Tuning an antibody Fv against an RNA polymerase beta' subunit

The target is the beta' subunit of DNA-directed RNA polymerase from Gammaproteobacteria, possibly just one domain of it. The site is mostly helical, with hydrophobic side chains lying among amides and glutamates. All structures and outcomes here are computed, and none has been tested at the bench.

Target sequence: MASAIDHIDNNYLAGIEFEHDYTEETRGLREILNVMDELVDKVWYNRHQNLIYSINEGEIEIVPKGTERYGNHVIHKDILDSAIKSAERVEKRYEDVGPWSDFEWGMINGKLSALRWVLGDEWDMLDT

Starting Fv: VH: QVQLVQSGAEVKKPGASVKVSCKASGYTFTDNNIHWVRQAPGQGLEWMGEIKPKTGKTNYNEKFKSRVTMTRDTSTSTVYMELSSLRSEDTAVYYCARHRRFPTLDLWGQGTTVTVSS VL: DIQMTQSPSSLSASVGDRVTITCRASQGITSYLAWYQQKPGKAPKLLIYSAKNLDTGVPSRFSGSGSGTDFTFTISSLQPEDIATYYCQQYLLLPLTFGQGTKLEIK

Co-folded model of the target and the binder:
Amino acid sequence: MASAIDHIDNNYLAGIEFEHDYTEETRGLREILNVMDELVDKVWYNRHQNLIYSINEGEIEIVPKGTERYGNHVIHKDILDSAIKSAERVEKRYEDVGPWSDFEWGMINGKLSALRWVLGDEWDMLDT
Amino acid sequence: QVQLVQSGAEVKKPGASVKVSCKASGYTFTDNNIHWVRQAPGQGLEWMGEIKPKTGKTNYNEKFKSRVTMTRDTSTSTVYMELSSLRSEDTAVYYCARHRRFPTLDLWGQGTTVTVSS
Amino acid sequence: DIQMTQSPSSLSASVGDRVTITCRASQGITSYLAWYQQKPGKAPKLLIYSAKNLDTGVPSRFSGSGSGTDFTFTISSLQPEDIATYYCQQYLLLPLTFGQGTKLEIK
Repeated sequence: MASAIDHIDNNYLAGIEFEHDYTEETRGLREILNVMDELVDKVWYNRHQNLIYSINEGEIEIVPKGTERYGNHVIHKDILDSAIKSAERVEKRYEDVGPWSDFEWGMINGKLSALRWVLGDEWDMLDT
Repeated sequence: QVQLVQSGAEVKKPGASVKVSCKASGYTFTDNNIHWVRQAPGQGLEWMGEIKPKTGKTNYNEKFKSRVTMTRDTSTSTVYMELSSLRSEDTAVYYCARHRRFPTLDLWGQGTTVTVSS
Repeated sequence: DIQMTQSPSSLSASVGDRVTITCRASQGITSYLAWYQQKPGKAPKLLIYSAKNLDTGVPSRFSGSGSGTDFTFTISSLQPEDIATYYCQQYLLLPLTFGQGTKLEIK
């Protein structure tokens, strides 16, 4: 008996332990990515609302396509038009598109951060 | 209690200027942008521009940009709109209105009638 | 500039009727749309923002819907105090622009 255990392949034993000791399965990658897509869309949508706010306040200037001015104070018309179309798609996909309270916003970001960590990203995003 | 109170009616001749005041009370004056919207007799609403009371920064409708000036006095919580080179088609009721984060106008003054006649 | 076209320009209805007003934008405005009520001799009053959200204190018989270019304002059961002119307004981009208005009368 002891000699039979000594000759068993470690990969085989690991497989047996997983099946006998841990019967619960995690959700599949596709399901995780689908949930993350919603969270990513909501984060993007909130940033889009901030962009529109900044344009309305005159903090960001709309410039024609091809204008050679760049930076955080300008947006090119073609990029803005594309963003508006994308925002409309997000509004059609989800019932809850905000505005979110600080608590709700923290929950959205917390869920997204946790799922990104599961998929290999850094746990703490504070240094990015 | 929260209100915008405007100056009284004005009668002007073509070519003159008019300056309308809008006094805020019941809230922190510097927190919200003030817009000016006019309405000709029997007509719809027309946006003229806005002023940010905290900084004095303005955004004008291009239609009025050459003739309109908006200013504020933070010590009296008052915004002013001056329209120069008046024409008969400038006859209207002029409203001031407040927005919060986005330009949805949640508080309006009572309106100031400006009549431009020869 | 974004043009806002309201329909109809006027209508008459009886107390208790369902009333529908439409507003069309000349380009997509997402849900950056507000509805105002203006009673005779008074300043406009905000009813709805973000196309569908009732402002504080607005009765639940008022509602709004739509996104993109086509928007609808509804009074589910018309009351006598609802006689007014109603305006839509886009606030996606400056200049702010209003619909031409819809005058609502009670039969």

H: and L: mark the binder's heavy and light chains, and residues without a prefix belong to the target. Numbering is sequential along each chain and follows no antibody scheme. Each candidate is built on and compared with the running best, initially the starting Fv.

The first candidate combines L:S31->T in CDR-L1 with L:Y91->P and L:L94->Q in CDR-L3. L:S31 hydrogen-bonds to E91 through side chain and backbone, the L:Y91 backbone bonds to N56, and L:L94 grazes N56. With these substitutions, affinity is expected to fall sharply. No reliable pose emerges. Proline may distort CDR-L3, but the three effects cannot be separated.

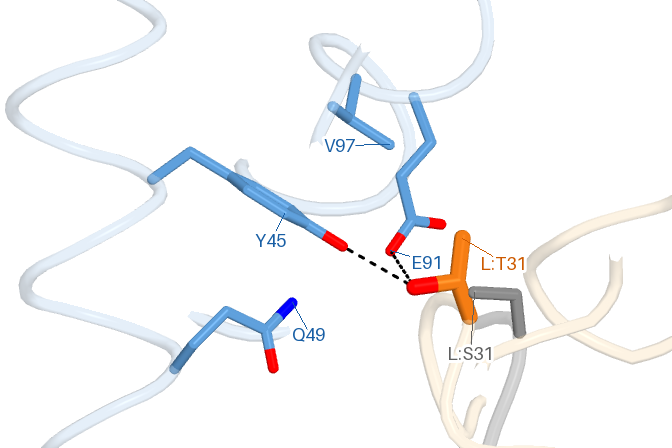
L:S31->T near Y45, Q49, E91 and V97, with the old side chain gray, the new one orange and target residues blue. In every panel, a dashed line is a polar contact in that particular model; a bond that most other predictions lack is treated as absent in the text.

Next is L:L96->T, at a CDR-L3 position with no steady target contact. Carrying it, the modelled complex appears more stable, and this becomes the running best. The threonine makes no steady contact either, but the pose shifts. H:R101 and H:F102 now pack against P99, and H:K57 forms a salt bridge with E57. Lost are the H:N33 bond to E57, the H:K52 salt bridge to E59 and the H:K57 bond to the G58 backbone. The benefit seems indirect, perhaps because a smaller side chain lets the loops settle differently.

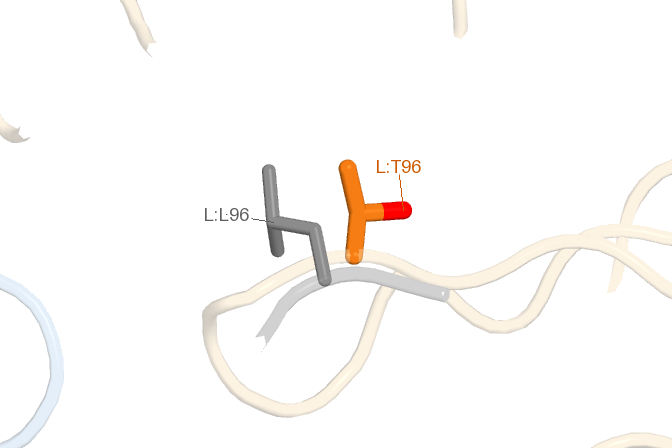
L:L96->T, with no target residue close enough to draw.

L:L92->Q changes a CDR-L3 leucine that lies against I52 and I84 and bonds to N56 through its backbone. The variant is predicted to bind much worse. It has no dependable pose. The likely reason is that two isoleucines make a good seat for leucine and offer a polar amide nothing to hydrogen-bond with.

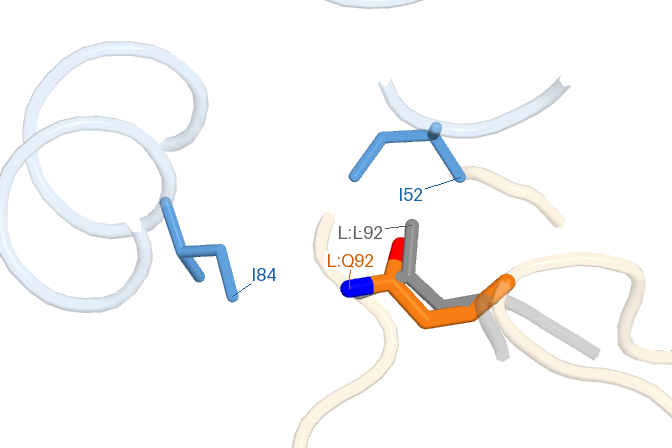
L:L92->Q beside I52 and I84.

Another candidate brings together L:T30->R, L:S31->N and L:L92->V. In CDR-L1, L:T30 rests on I84, A87, E88 and E91, and L:S31 bonds to E91, while L:L92 covers I52 and I84. For binding, the set is predicted to be strongly detrimental. The complex cannot be placed with confidence. Arginine may crowd the helix, or valine may fall short of the isoleucines, but neither is tested alone.

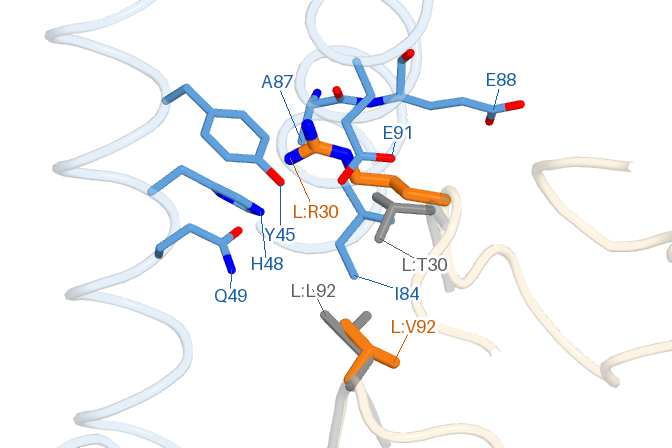
L:T30->R and L:L92->V laid onto the earlier design's pose, with Y45, H48, Q49, I84, A87, E88 and E91.

L:I29->M alters a CDR-L1 residue that only brushes I84. The predicted outcome is no real change in affinity. Methionine grazes I84 and E88, and L:T30 trades its packing on I84 for a backbone bond to E88, while framework residue L:S67 loses its bond to E88. These small exchanges may cancel, and isoleucine stays.

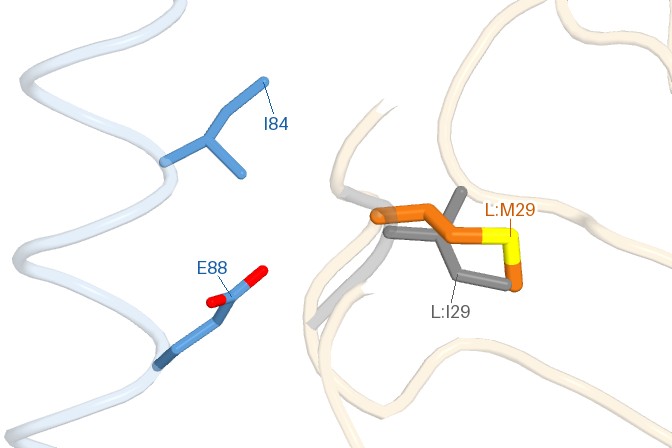
L:I29->M near I84 and E88.

Then come H:N33->H in CDR-H1, H:K54->E in CDR-H2 and L:I29->V. Neither heavy-chain residue has a steady contact in the running best, and L:I29 brushes I84. Affinity is expected to stay put. None of the new residues engages the target, and the packing of H:R101 on P99 and of L:T30 on E91 drops away. These positions look peripheral, and the set is not kept.

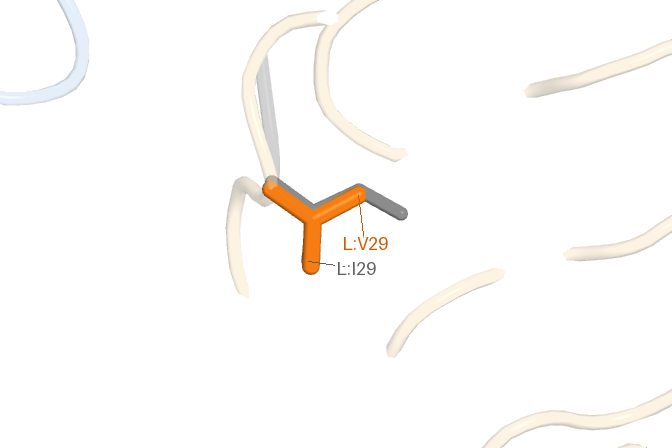
L:I29->V, with no target residue within drawing range.

The next candidate carries H:R101->K in CDR-H3, L:T30->V and L:S31->T. The arginine packs on P99, L:T30 sits on the helix from I84 to E91, and L:S31 bonds to E91. The complex appears far less stable in the prediction, and no credible pose is found. Each substitution looks conservative, but two add or alter branched side chains right against the helix, where room may be tight. Which one matters is unresolved.

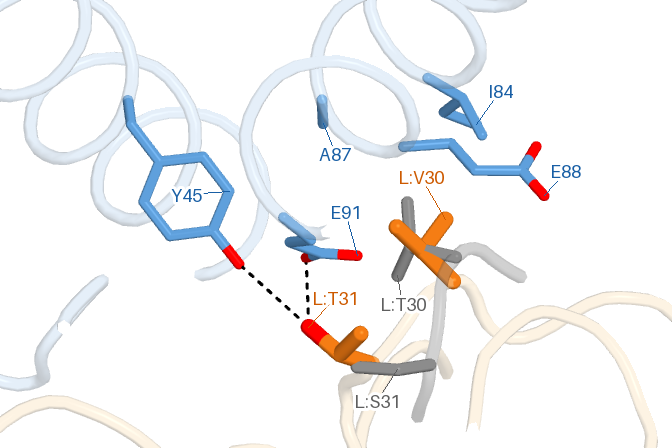
L:T30->V and L:S31->T with Y45, I84, A87, E88 and E91.

L:I29->V returns, now with L:Y32->K in CDR-L1 and L:D55->E in CDR-L2. L:I29 brushes I84, L:Y32 hydrogen-bonds to Q49, and L:D55 has no steady contact. This variant is predicted to bind better, and all three substitutions join L:L96->T in the running best. The lysine bonds to Y45, the valine grazes E88, and the glutamate stays out of contact. L:T30 lets go of A87 and E91, and L:S67 of E88. A flexible, positive lysine plausibly suits this acidic target, but the credit belongs to the set.

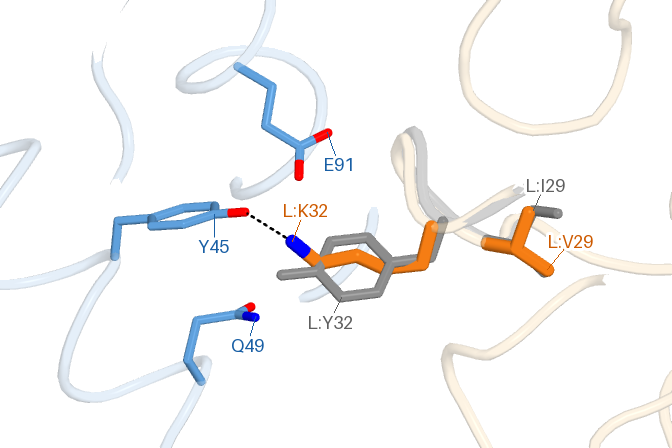
L:Y32->K and L:I29->V near Y45, Q49 and E91.

On that background come H:K52->N, H:K57->G and H:R101->L. Both CDR-H2 lysines form salt bridges with E57, H:K57 also bonds to its backbone, and H:R101 now bonds to the P99 backbone. The combination is expected to be highly detrimental to binding. None of the replacements holds a steady contact. Removing both positive partners of E57 is a plausible cause, especially with the negative H:E50 close to it, though the leucine may contribute.

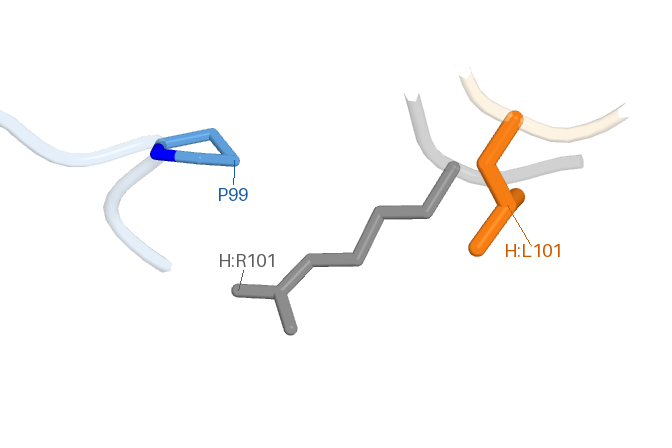
H:R101->L next to P99.

H:R101->V changes only the arginine that bonds to the P99 backbone. The prediction is essentially unchanged affinity, so arginine stays. Valine packs against P99, and nonpolar contact with the proline ring apparently makes up for the hydrogen bond. Since arginine seems dispensable, suspicion in the previous candidate shifts toward the lost lysines.

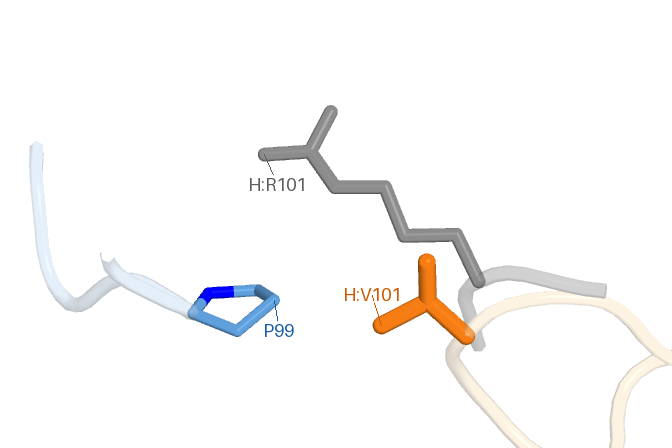
H:R101->V next to P99.

The following candidate has H:K57->S and H:N59->D in CDR-H2, plus L:L93->P in CDR-L3. H:K57 pairs with E57, H:N59 hydrogen-bonds to the same glutamate, and L:L93 leans on I52. Predicted affinity drops steeply. There is no trustworthy pose. Removing a positive charge and adding a negative one could repel E57, and proline could bend CDR-L3, so the blame cannot be assigned.

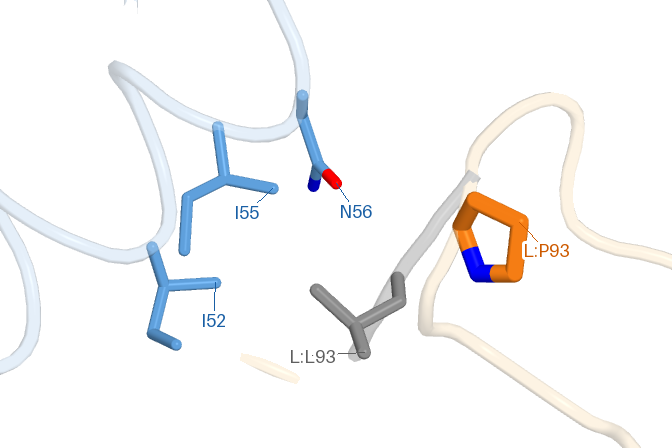
L:L93->P with I52, I55 and N56.

H:N32->H in CDR-H1 comes with H:K54->E and H:T55->D in CDR-H2, all at positions without steady contacts. The modelled complex appears as stable as the running best, which stands. The new residues also stay clear of the target. Extra negative charge in CDR-H2 thus seems tolerable where it does not meet E57.

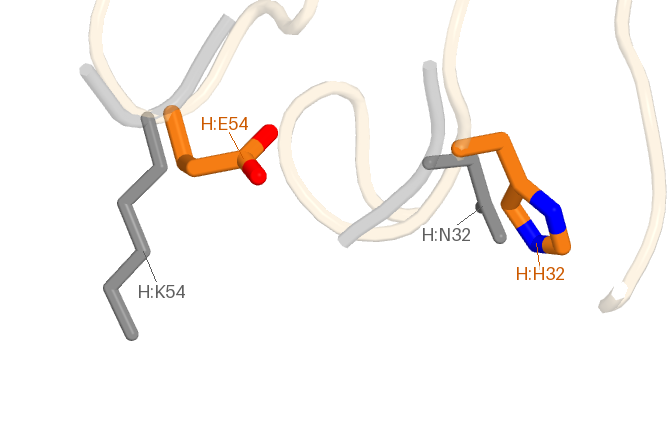
H:N32->H and H:K54->E, with no target residue near enough to show.

L:L94->V shortens a CDR-L3 residue that now packs on N56 and bonds to it through the backbone. The variant is expected to bind about equally and is not adopted. Valine keeps both interactions, likely because a backbone bond needs no particular side chain. H:N59 switches from E57 to the N56 backbone, and H:E50 is no longer close to E57, without a net predicted gain.

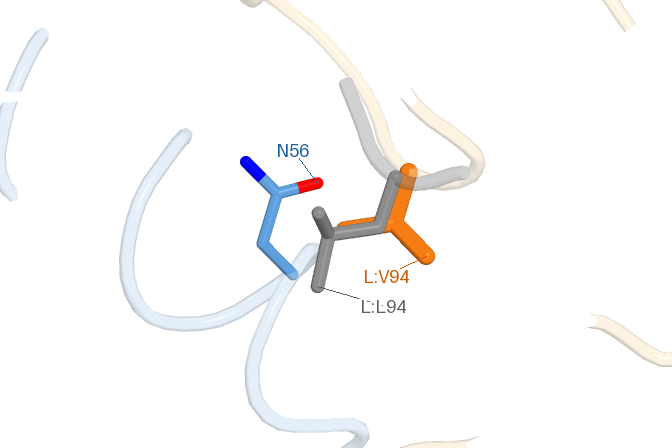
L:L94->V beside N56.

L:S31->P replaces the serine whose side chain and backbone both bond to E91. For binding, it is predicted to be severely detrimental. No convincing pose remains. Proline has neither a hydroxyl nor a backbone NH to offer a carboxylate, and it may also reshape CDR-L1.

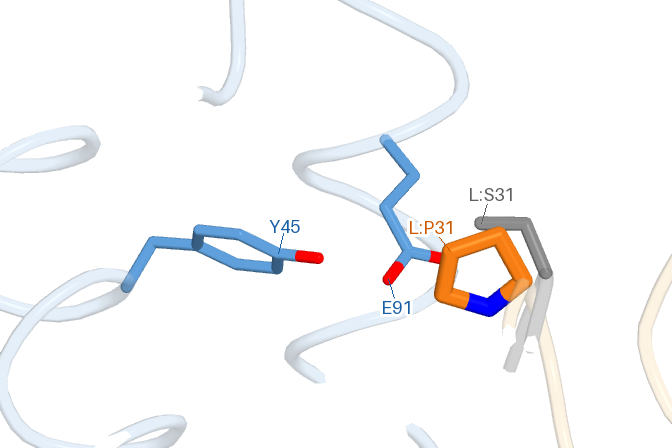
L:S31->P with Y45 and E91.

L:S31->K changes that same E91-bonding serine. The predicted outcome is about the same affinity, and serine stays. Lysine keeps the backbone bond and packs against E91. L:K32 switches from Y45 to Q49, and L:K52 gains a salt bridge with E95. Set beside proline, this suggests that the backbone bond matters more than the hydroxyl. Threonine and asparagine could also make that bond, but they appear only alongside other substitutions, so their own effects are unknown.

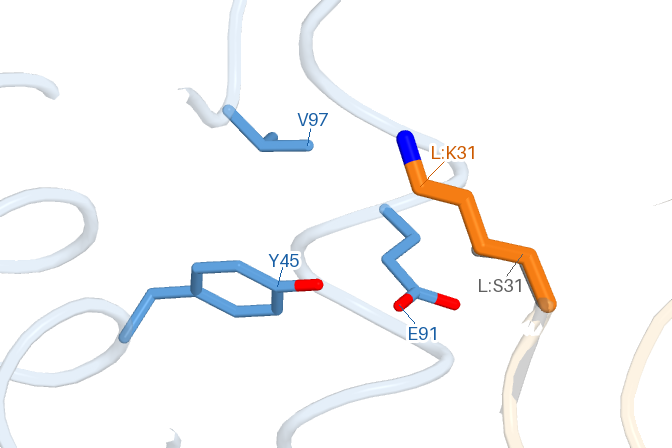
L:S31->K with Y45, E91 and V97.

The best design overall carries L:I29->V, L:Y32->K, L:D55->E and L:L96->T. It has a confidently modelled interface and is predicted to bind far better than the starting Fv.

Final Fv: VH: QVQLVQSGAEVKKPGASVKVSCKASGYTFTDNNIHWVRQAPGQGLEWMGEIKPKTGKTNYNEKFKSRVTMTRDTSTSTVYMELSSLRSEDTAVYYCARHRRFPTLDLWGQGTTVTVSS VL: DIQMTQSPSSLSASVGDRVTITCRASQGVTSKLAWYQQKPGKAPKLLIYSAKNLETGVPSRFSGSGSGTDFTFTISSLQPEDIATYYCQQYLLLPTTFGQGTKLEIK

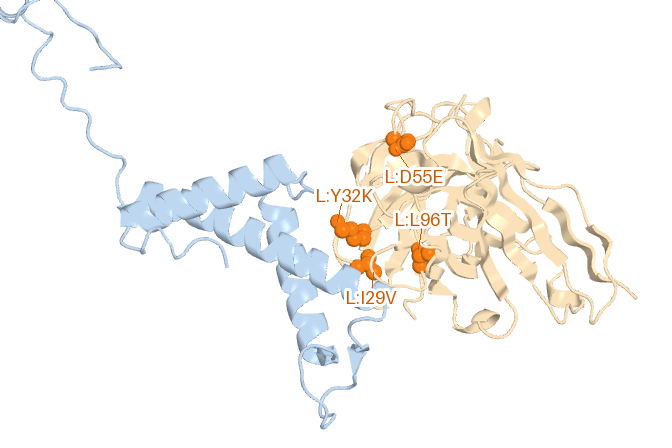
The whole final complex, with the target pale blue, the binder pale orange and side chains that differ from the start as orange spheres.

For this target, the predictions favor hydrophobic cover over I52 and I84, supplied by leucines at L:92 and L:93, with backbone bonds to N56 from L:92 and L:94. Leucine or valine serves at L:94. Along the helix bearing E88 and E91, they favor keeping threonine at L:30 and an intact backbone bond from L:31, where serine or lysine works. The smaller threonine is preferred at L:96, and lysine at L:32 reaches Y45 as part of a favorable set.

On the heavy chain, the predictions favor lysines at H:52 and H:57 and a hydrogen-bonding H:N59 around E57, although that evidence comes from combined substitutions. P99 takes packing from H:F102 and accepts arginine or valine at H:101. The clearest things to avoid are proline at L:31 and polar glutamine at L:92. Combinations that strip positive charge from around E57, change L:30 and L:31 together, or put proline at L:91 or L:93 also fare badly in the models.